The starting design is a nanobody that sits against a mostly helical face of its target, an HTH tetR-type domain-containing protein from unclassified Spirochaetota. Every structure and binding effect described here comes from computation, not measurement.

Target sequence: MAVIPKEEKVKKKKKIIIEALKRLLDKDVYSRITVQQIADEAGFSKGGVLHYFPTKEDIYLELIEEIFTEFVEAHSSILEWELGTEEMAPISALVGAENFIIEKRNIKMLINIILYAFEEEKIMKIISKYIRLHRNHYDNIISELAKSGRTRRNSDLPSRYLSRITQTIVLFIGLLESIDPIDTGEMDYLKIVKFVTSLLRG

Starting nanobody: QVQLVESGGGLVQPRGSLRLSCAASGFKRIIYAMSWYRQAPGKEREMVSTIIVVDDTTNYSDSVKGRFTISRDNAKNTVYLHMNSLKPEDTAVYYCNAFRRGQRPWGQGTQVTVSS

A model of the two together, with the target as the first chain:
């Protein structure tokens, strides 16, 4: 007689399948990946995968939500450090650089998700929420620096534009570098982080 | 695995000086910040000083400001705490801490004792 698996065993099996899709997306675009390829990568039969996820879209949706949860948590964990206002800007810039300048796979993943979002309103809502939370993170840092009695910015540019500019650099400078490298070596992310820090501080 | 090893603790007279060192090894990801904390007997661990790796921005608790200096070697993952004008209330176990993505490893600590 078979023993019925616990719900935790179901979650572990789903995780294996989701991670298999994540690995395949390192090599290919979502539209070319089949359920059979996901099954082979995960060590399941096709029917085994479909038992947990009725469609390929269901697998990708859960992967997308996991990815953005991880990105949000990377920034929010800064707030759990008992750091002063002056430390928040450079640490936030380092987290951004680690996410999207150093970890080049995250750039490809973000682009894959954006392409899919143009086809699926549900996914567009998820990525729009992340982009807003990411901008709000920089808005909060700028606001806290202003509250600490600091000199305001010397720029006429409103703070919301500084947040958007920061976000643009962090999310996309690695993309452009992967297409048209400035140097034959590694990008000097510390100089980029220093520049981003200066934007946040005004 | 990141490992943090503190050194430089000991017994010192009031108004004396000590330099603590913390060496970080075994890391694969960047370290965002390094900190010193201390814990006196019967008290909670408290922040002493922090240094940010990218630009060496420093922060100090009010109790040590002006007497302690945190620094690091730019080429190494080593942080220093130069303690001057030591007082009996500075007696504690001093811990090194690193902040990195997903982890906040701690050293085992080094004892500093200030007594006349």
């Amino acid at each position: 007689m078979a023993v019925i698996p616990k719900e935790e065993k179901v979650k572990k099996k789903k995780k294996i399948i989701i991670e298999a899709l994540k690995r395949l997306l390192d090599k290919d675009v979502y539209s070319r990946i089949t359920v059979q390829q996901i099954a082979d990568e995960a060590g399941f039969s096709k029917g085994g995968v479909l038992h947990y996820f009725p469609t390929k879209e269901d697998i990708y949706l859960e992967l997308i939500e996991e990815i953005f949860t991880e990105f949000v948590e990377a920034h929010s964990s800064i707030l759990e450090w008992e750091l002063g206002t002056e430390e928040m800007a450079p640490i936030s810039a380092l987290v951004g650089a680690e996410n999207f300048i150093i970890e080049k796979r995250n750039i490809k993943m973000l682009i894959n998700i954006i392409l899919y979002a143009f086809e699926e309103e549900k996914i567009m809502k998820i990525i729009s929420k992340y982009i807003r939370l990411h901008r709000n993170h920089y808005d909060n840092i700028i606001s806290e620096l202003a509250k600490s009695g600091r000199t305001r910015r010397n720029s006429d540019l409103p703070s919301r534009y500084l947040s958007r500019i920061t976000q643009t650099i962090v999310l996309f400078i690695g993309l452009l570098e992967s297409i048209d490298p400035i140097d034959t070596g590694e990008m000097d992310y510390l100089k980029i982080v220093k520049f981003v820090t200066s934007l946040l501080r005004g | 695995q990141v490992q943090l090893v503190e050194s430089g603790g000991g017994l010192v007279q009031p108004r004396g000086s000590l330099r603590l060192s913390c060496a970080a090894s075994g890391f694969k990801r960047i370290i965002y910040a390094m900190s010193w904390y201390r814990q006196a007997p019967g008290k909670e661990r408290e922040m002493v000083s922090t240094i940010i790796v990218v630009d060496d921005t420093t922060n100090y608790s009010d109790s040590v400001k002006g007497r302690f200096t945190i620094s690091r070697d730019n080429a190494k993952n080593t942080v220093y705490l130069h303690m001057n004008s030591l007082k009996p209330e500075d007696t504690a176990v001093y811990y090194c801490n690193a902040f990195r993505r997903g982890q906040r490893p701690w050293g085992q600590g080094t004892q500093v004792t200030v007594s006349s």

Residues are numbered sequentially along each chain, not by an antibody scheme. All three of the binder's recognition loops, or CDRs, take part. In CDR1, R29 forms a salt bridge with target E98, I30 rests on target L94 and Y189, and Y32 lies across target L94, V95 and E98, hydrogen bonding to the last.

In CDR2, I52 meets target E87, P90 and I91, while V54 meets target P90, L190 and V193. Binder D55 and T57 hold target R201 through a salt bridge and a hydrogen bond, and binder N59 hydrogen bonds to target E87. In CDR3, F99 and R104 lean on target W81, while R101 makes a salt bridge with target E98 and a hydrogen bond with target N99.

Each variant is built from, and compared with, the best design so far, called the template. All replacements are in the binder.

## D55N/R104Y

What happens when D55N/R104Y removes two charges? Predicted binding is reduced, and the template stays. Asparagine cannot reproduce the salt bridge to target R201, and tyrosine changes the side chain facing target W81. Either could matter, but the variant cannot be placed reliably, so its contacts are unknown.

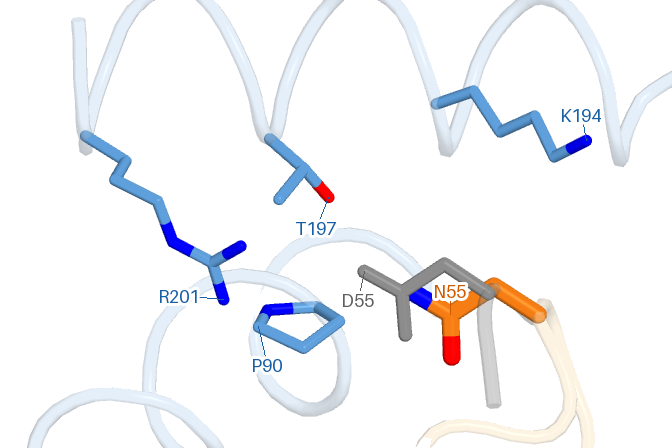
D55N is shown with the old side chain in gray, the new one in orange, and target P90, K194, T197 and R201 in blue. These views use one predicted model apiece and draw its polar contacts as dashes; some don't hold up in repeat predictions, and the text doesn't count them.

## Y32N/D55E

How does Y32N/D55E fare, with one side chain shortened and another lengthened? It ranks far lower and has no dependable pose. Asparagine lacks the ring that covers target L94 and V95, a plausible cost. Glutamate keeps the charge that pairs with target R201, though its extra length may also contribute.

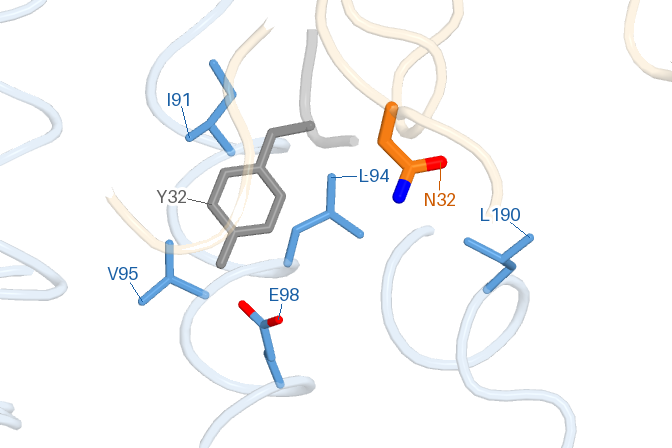
Y32N appears near target L94, V95 and E98, with the variant laid onto the earlier design's pose.

## N59M/R101K

What does N59M/R101K do? The variant underperforms in silico, and its placement is uncertain. Methionine cannot replace asparagine's hydrogen bond to target E87. Lysine remains positive but lacks arginine's branched tip, which may help it reach target E98 and N99 together.

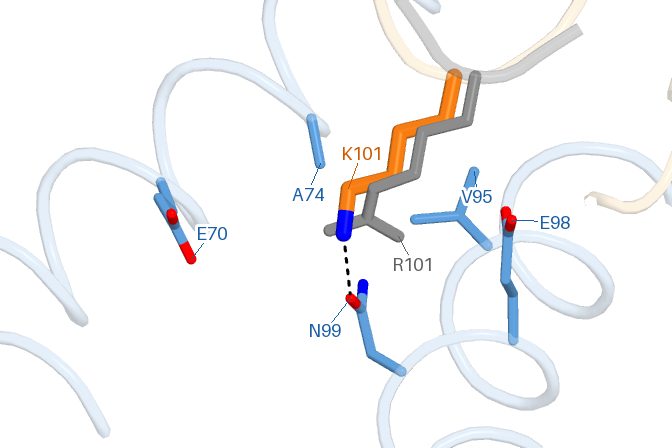
R101K is drawn with target E70, E98 and N99.

## V54L/R101I

Where does the more hydrophobic V54L/R101I rank? It falls below the template, without a trustworthy pose. Isoleucine offers neither charge nor hydrogen bonding to target E98 and N99, and leucine may crowd the spot where valine meets target P90, L190 and V193.

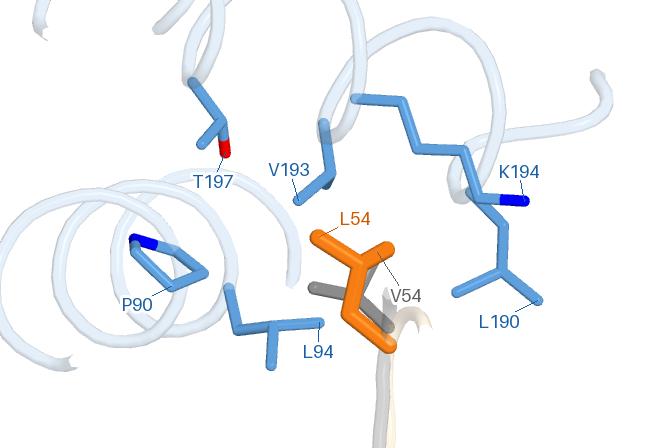
V54L is shown among target P90, L190, V193 and K194.

## I52V/T57L

What follows from I52V/T57L in CDR2? Predicted binding is improved, and both replacements enter the template. The smaller V52 still touches target E87, P90 and I91. Position 57 trades its hydrogen bond to target R201 for packing against target E86 and E87, presumably along their carbon stems, since even charged residues offer some nonpolar surface.

The gain comes despite losses elsewhere: binder R29 parts from target E98, and binder V54 from target L190.

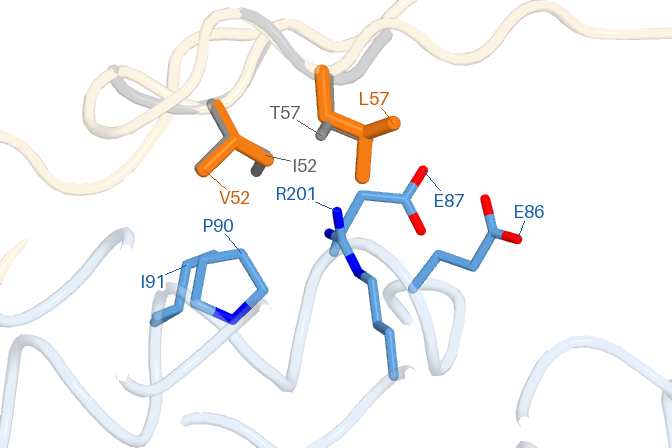
I52V and T57L appear beside target E86, E87, P90, I91 and R201.

## V54F/L57S

How does the new template respond to V54F/L57S? Predicted affinity decreases. F54 reaches target P90 and L190 and keeps V193 and K194, but leaves L94. Serine gives up leucine's packing on target E86 and E87 and only grazes P90 and R201, while binder N59 loses its hydrogen bond to target E87. These losses may outweigh anything the ring adds.

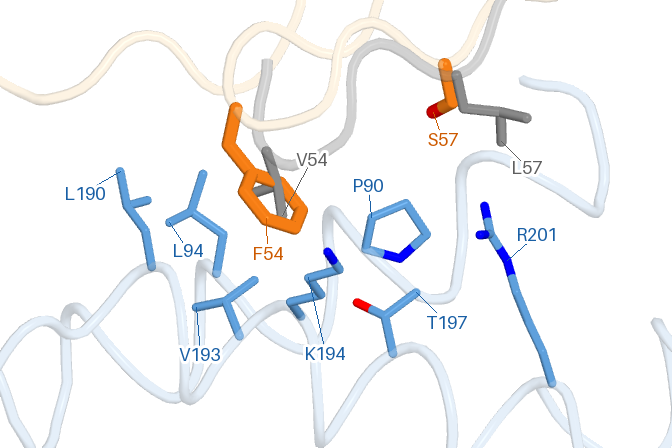
V54F and L57S are shown with target P90, L190, V193, K194 and R201.

## Y32S/L57F

What if Y32S/L57F removes one aromatic ring and adds another? The variant ranks worse. F57 touches the same target glutamates as leucine, but position 32 changes sharply. Tyrosine spans target W81, I91, L94, V95 and E98, whereas serine reaches only I91. That lost coverage, with the hydrogen bond to E98, is the likelier cause.

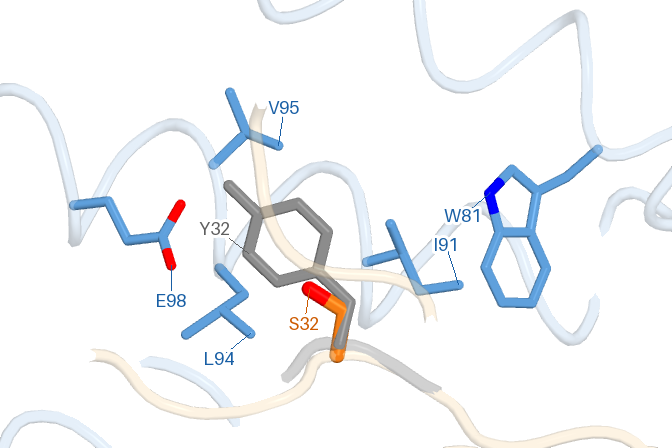
Y32S is drawn against target W81, I91, L94, V95 and E98.

## Y32L/F99T

How does Y32L/F99T compare? Predicted binding is greatly reduced, and no reliable pose emerges. Leucine is hydrophobic but has neither tyrosine's flat face nor its hydroxyl for target E98. Threonine is probably too short to cover target W81 and L83 as phenylalanine does.

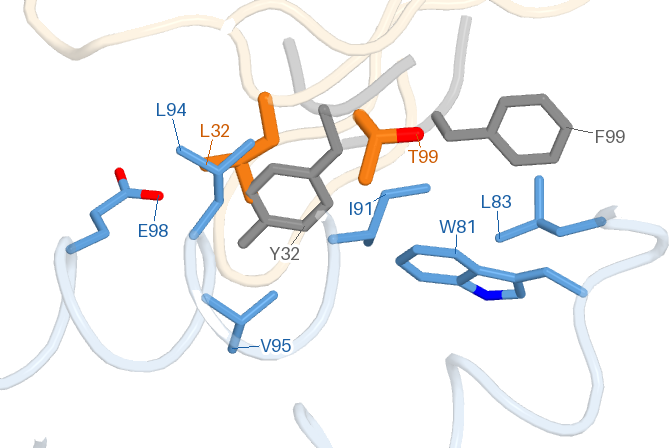
Y32L and F99T appear with target W81, L83, L94 and E98.

## N59F/F99M

What comes of N59F/F99M? It outperforms the template in silico and takes its place. F59 gives up the hydrogen bond to target E87 but lies against both E86 and E87. M99 keeps the contacts with target W81 and L83, suggesting that a long, flexible hydrophobic chain can stand in for the ring.

Elsewhere, binder R29 regains target E98, and binder A33 and V53 meet target I91 and L94, respectively. Binder I30, Y32 and V52 lose their respective contacts with target L94, W81 and E87. Neither replacement can be credited alone.

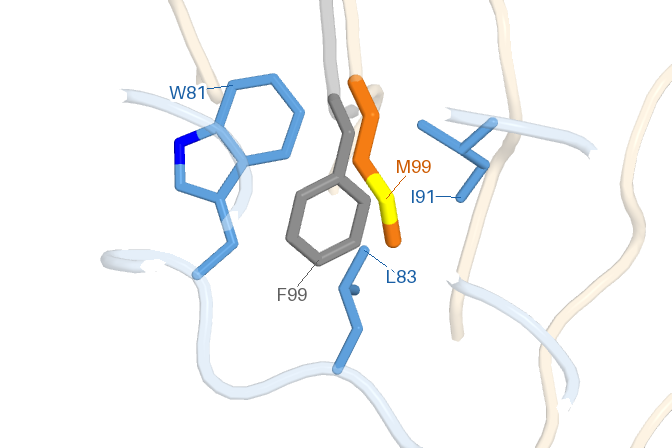
F99M is shown beside target W81, L83 and I91.

## V54T/R100S

What is the effect of two small hydroxyl side chains, V54T/R100S? Predicted affinity increases, and both are carried forward. Threonine, shaped much like valine, stays on target V193 and K194 while leaving P90 and L94. Position 100 only brushes target W81 before and after. Binder Y32 recovers its contact with W81, which may help, but the contacts do not clearly explain the gain.

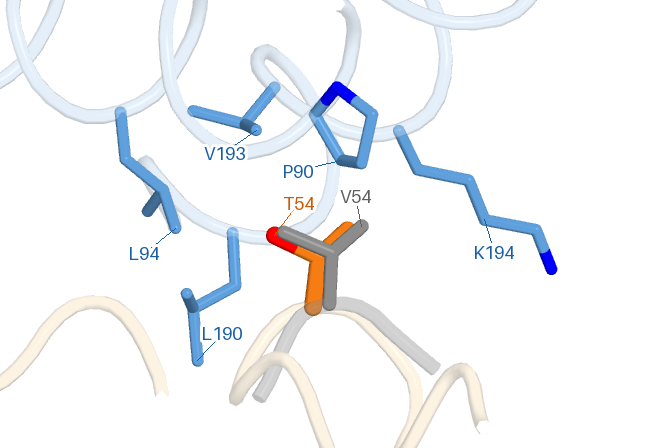
V54T is drawn among target P90, L94, V193 and K194.

## V52N/V53G

What happens when V52N/V53G replaces neighboring valines? The variant ranks lower. N52 keeps target P90 but loses I91, and glycine scarcely reaches target L94, where V53 rests. Binder T54 also loses target V193. This hydrophobic stretch appears to prefer nonpolar side chains large enough to cover it.

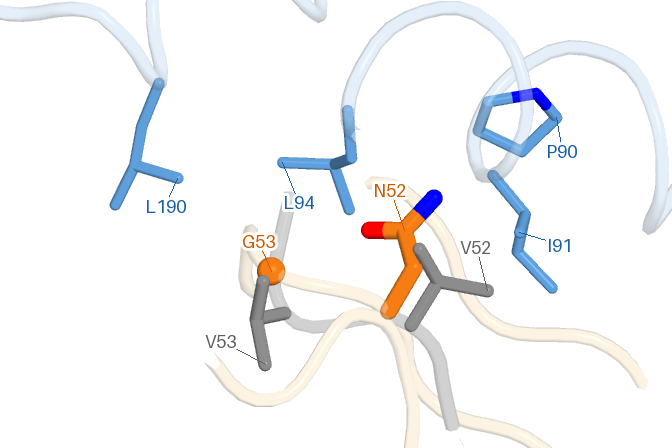
V52N and V53G appear near target P90, I91, L94 and L190.

## Y32R/R101S

What if Y32R/R101S moves a positive charge from CDR3 to CDR1? Predicted binding drops steeply, and the pose is unresolved. In the template, R101 forms salt bridges with target E70 and E98, which serine cannot do. Arginine at 32 could in principle pair with E98, but probably suits the surrounding hydrophobic patch less well than tyrosine.

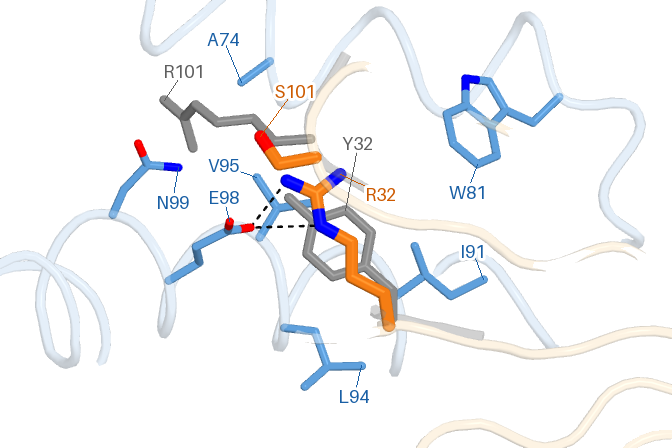
Y32R and R101S are shown with target W81, L94, V95, E98 and N99.

## I30P/R101K

Where does I30P/R101K land? It ranks far below the template. Isoleucine rests on target E98 and I102, while proline hardly reaches E98 and may constrain the loop. Lysine keeps the salt bridge to target E70 and the hydrogen bond to N99, but loses the bridge to E98. Binder Y32 also leaves target W81 and I91, and binder V52 leaves I91, suggesting that the disturbance spreads.

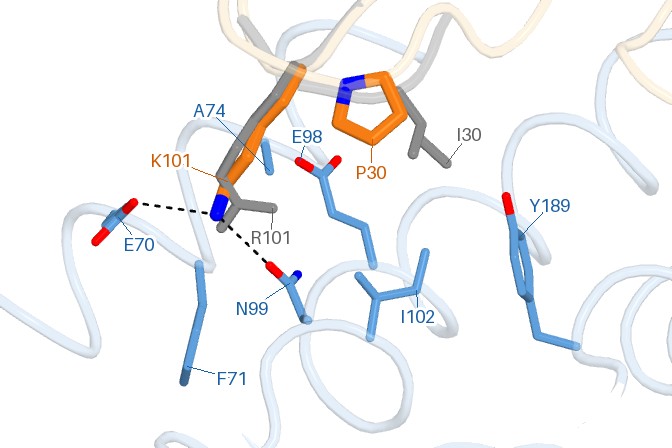
R101K and I30P are drawn with target E70, E98, N99 and I102.

## D55Y/M99E

How does relocating a negative charge with D55Y/M99E turn out? Predicted affinity decreases sharply, leaving no convincing placement. Tyrosine removes the salt bridge that D55 now makes with target K194. Glutamate puts a charge where methionine covers target W81 and L83, and shielding that charge from water is likely to be costly.

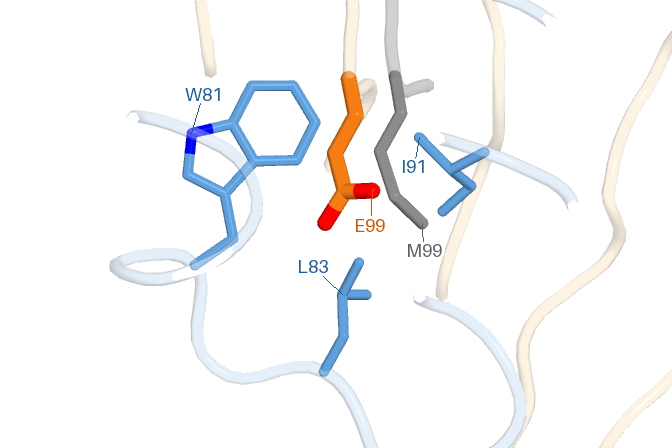
M99E appears beside target W81, L83 and I91.

## V52A/F59R

What does V52A/F59R bring? The variant ranks much worse. Alanine keeps target I91 but loses P90, and binder A33 loses I91. Arginine leaves target E86, yet forms a salt bridge with E87, touches L83 and G84, and hydrogen bonds to the backbone of E82. Binder I30 and Y37 gain contacts too.

These contacts do not account for so large a drop. One possibility is that the new polar bonds fail to repay the cost of displacing water.

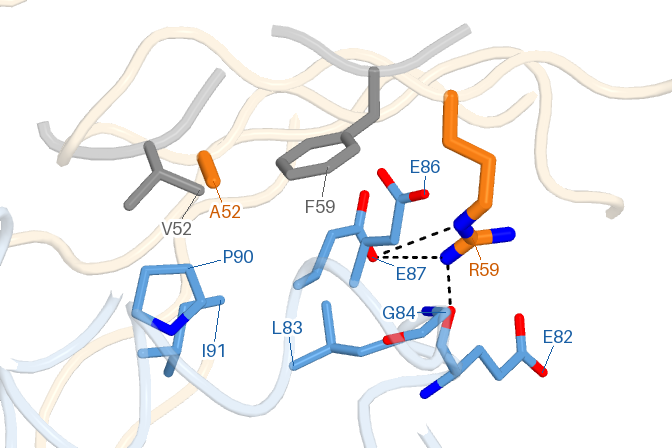
F59R and V52A are shown with target E82, L83, E87, P90 and I91.

## Y32V/R104Y

How does Y32V/R104Y perform? It underperforms by a wide margin in silico, with no secure pose. Valine is probably too small to span tyrosine's patch and has no hydroxyl for target E98. The second replacement removes an arginine that both lies against target W81 and hydrogen bonds to its backbone.

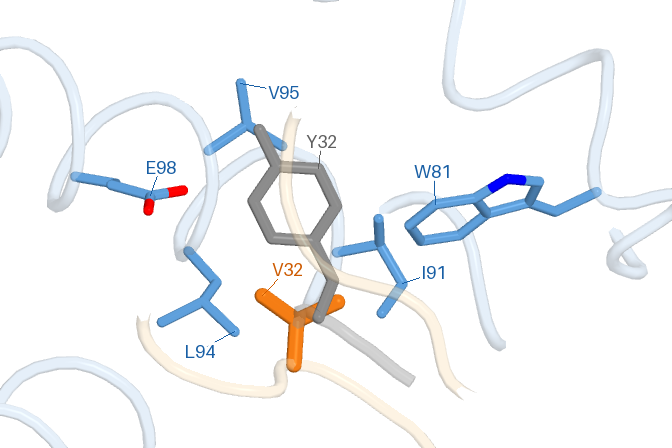
Y32V is drawn near target W81, I91, L94, V95 and E98.

## I30H/A33Y

What happens when I30H/A33Y adds two rings to CDR1? Predicted binding is strongly reduced, and the new contacts cannot be assigned with confidence. Histidine is more polar than the isoleucine on target E98 and I102, and tyrosine may not fit where alanine sits against target I91.

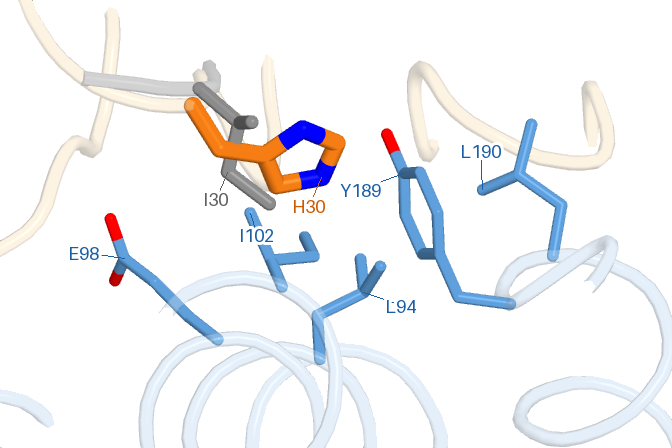
I30H appears near target E98, I102 and Y189, with the variant laid onto the earlier design's pose.

## The resulting design

The best design carries I52V/V54T/T57L/N59F/F99M/R100S. It ranks far higher than the start, and its interface is predicted with moderate confidence.

Final nanobody: QVQLVESGGGLVQPRGSLRLSCAASGFKRIIYAMSWYRQAPGKEREMVSTIVVTDDLTFYSDSVKGRFTISRDNAKNTVYLHMNSLKPEDTAVYYCNAMSRGQRPWGQGTQVTVSS

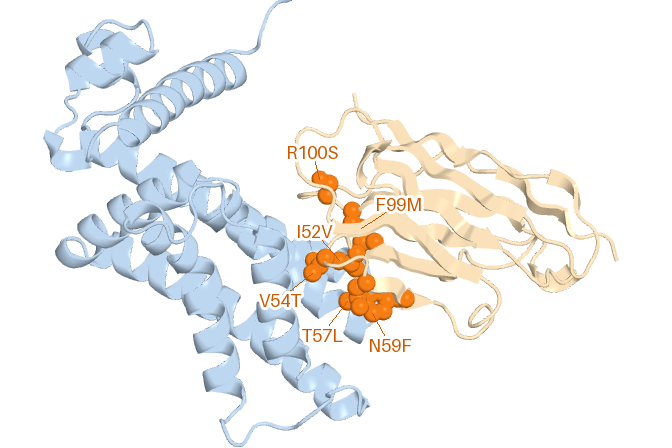
The final complex shows the target in pale blue and the binder in pale orange, with side chains that differ from the start as orange spheres.

## What this target favors

Because the replacements come in pairs, preferences at single positions are inferences. The predictions favor tyrosine at binder position 32, covering target W81, I91, L94 and V95 while hydrogen bonding to E98, and arginine at 101, linking target E70, E98 and N99. Every variant that changes either ranks lower. The same holds for binder I30 against target I102, D55 opposite target K194, and R104 on target W81.

Around these, the predictions favor nonpolar side chains of fitting size: compact A33, V52 and V53 over target P90, I91 and L94; larger L57 and F59 along target E86, E87 and P90; and methionine or phenylalanine at 99 against target W81 and L83. Position 54 appears to suit a small branched residue such as threonine.

They disfavor stripping side chains from the hydrophobic patch, placing charges against it, adding bulk at binder positions 33 or 54, and giving up the salt bridges at 55 and 101. Extra polar contacts alone do not ensure better predicted binding.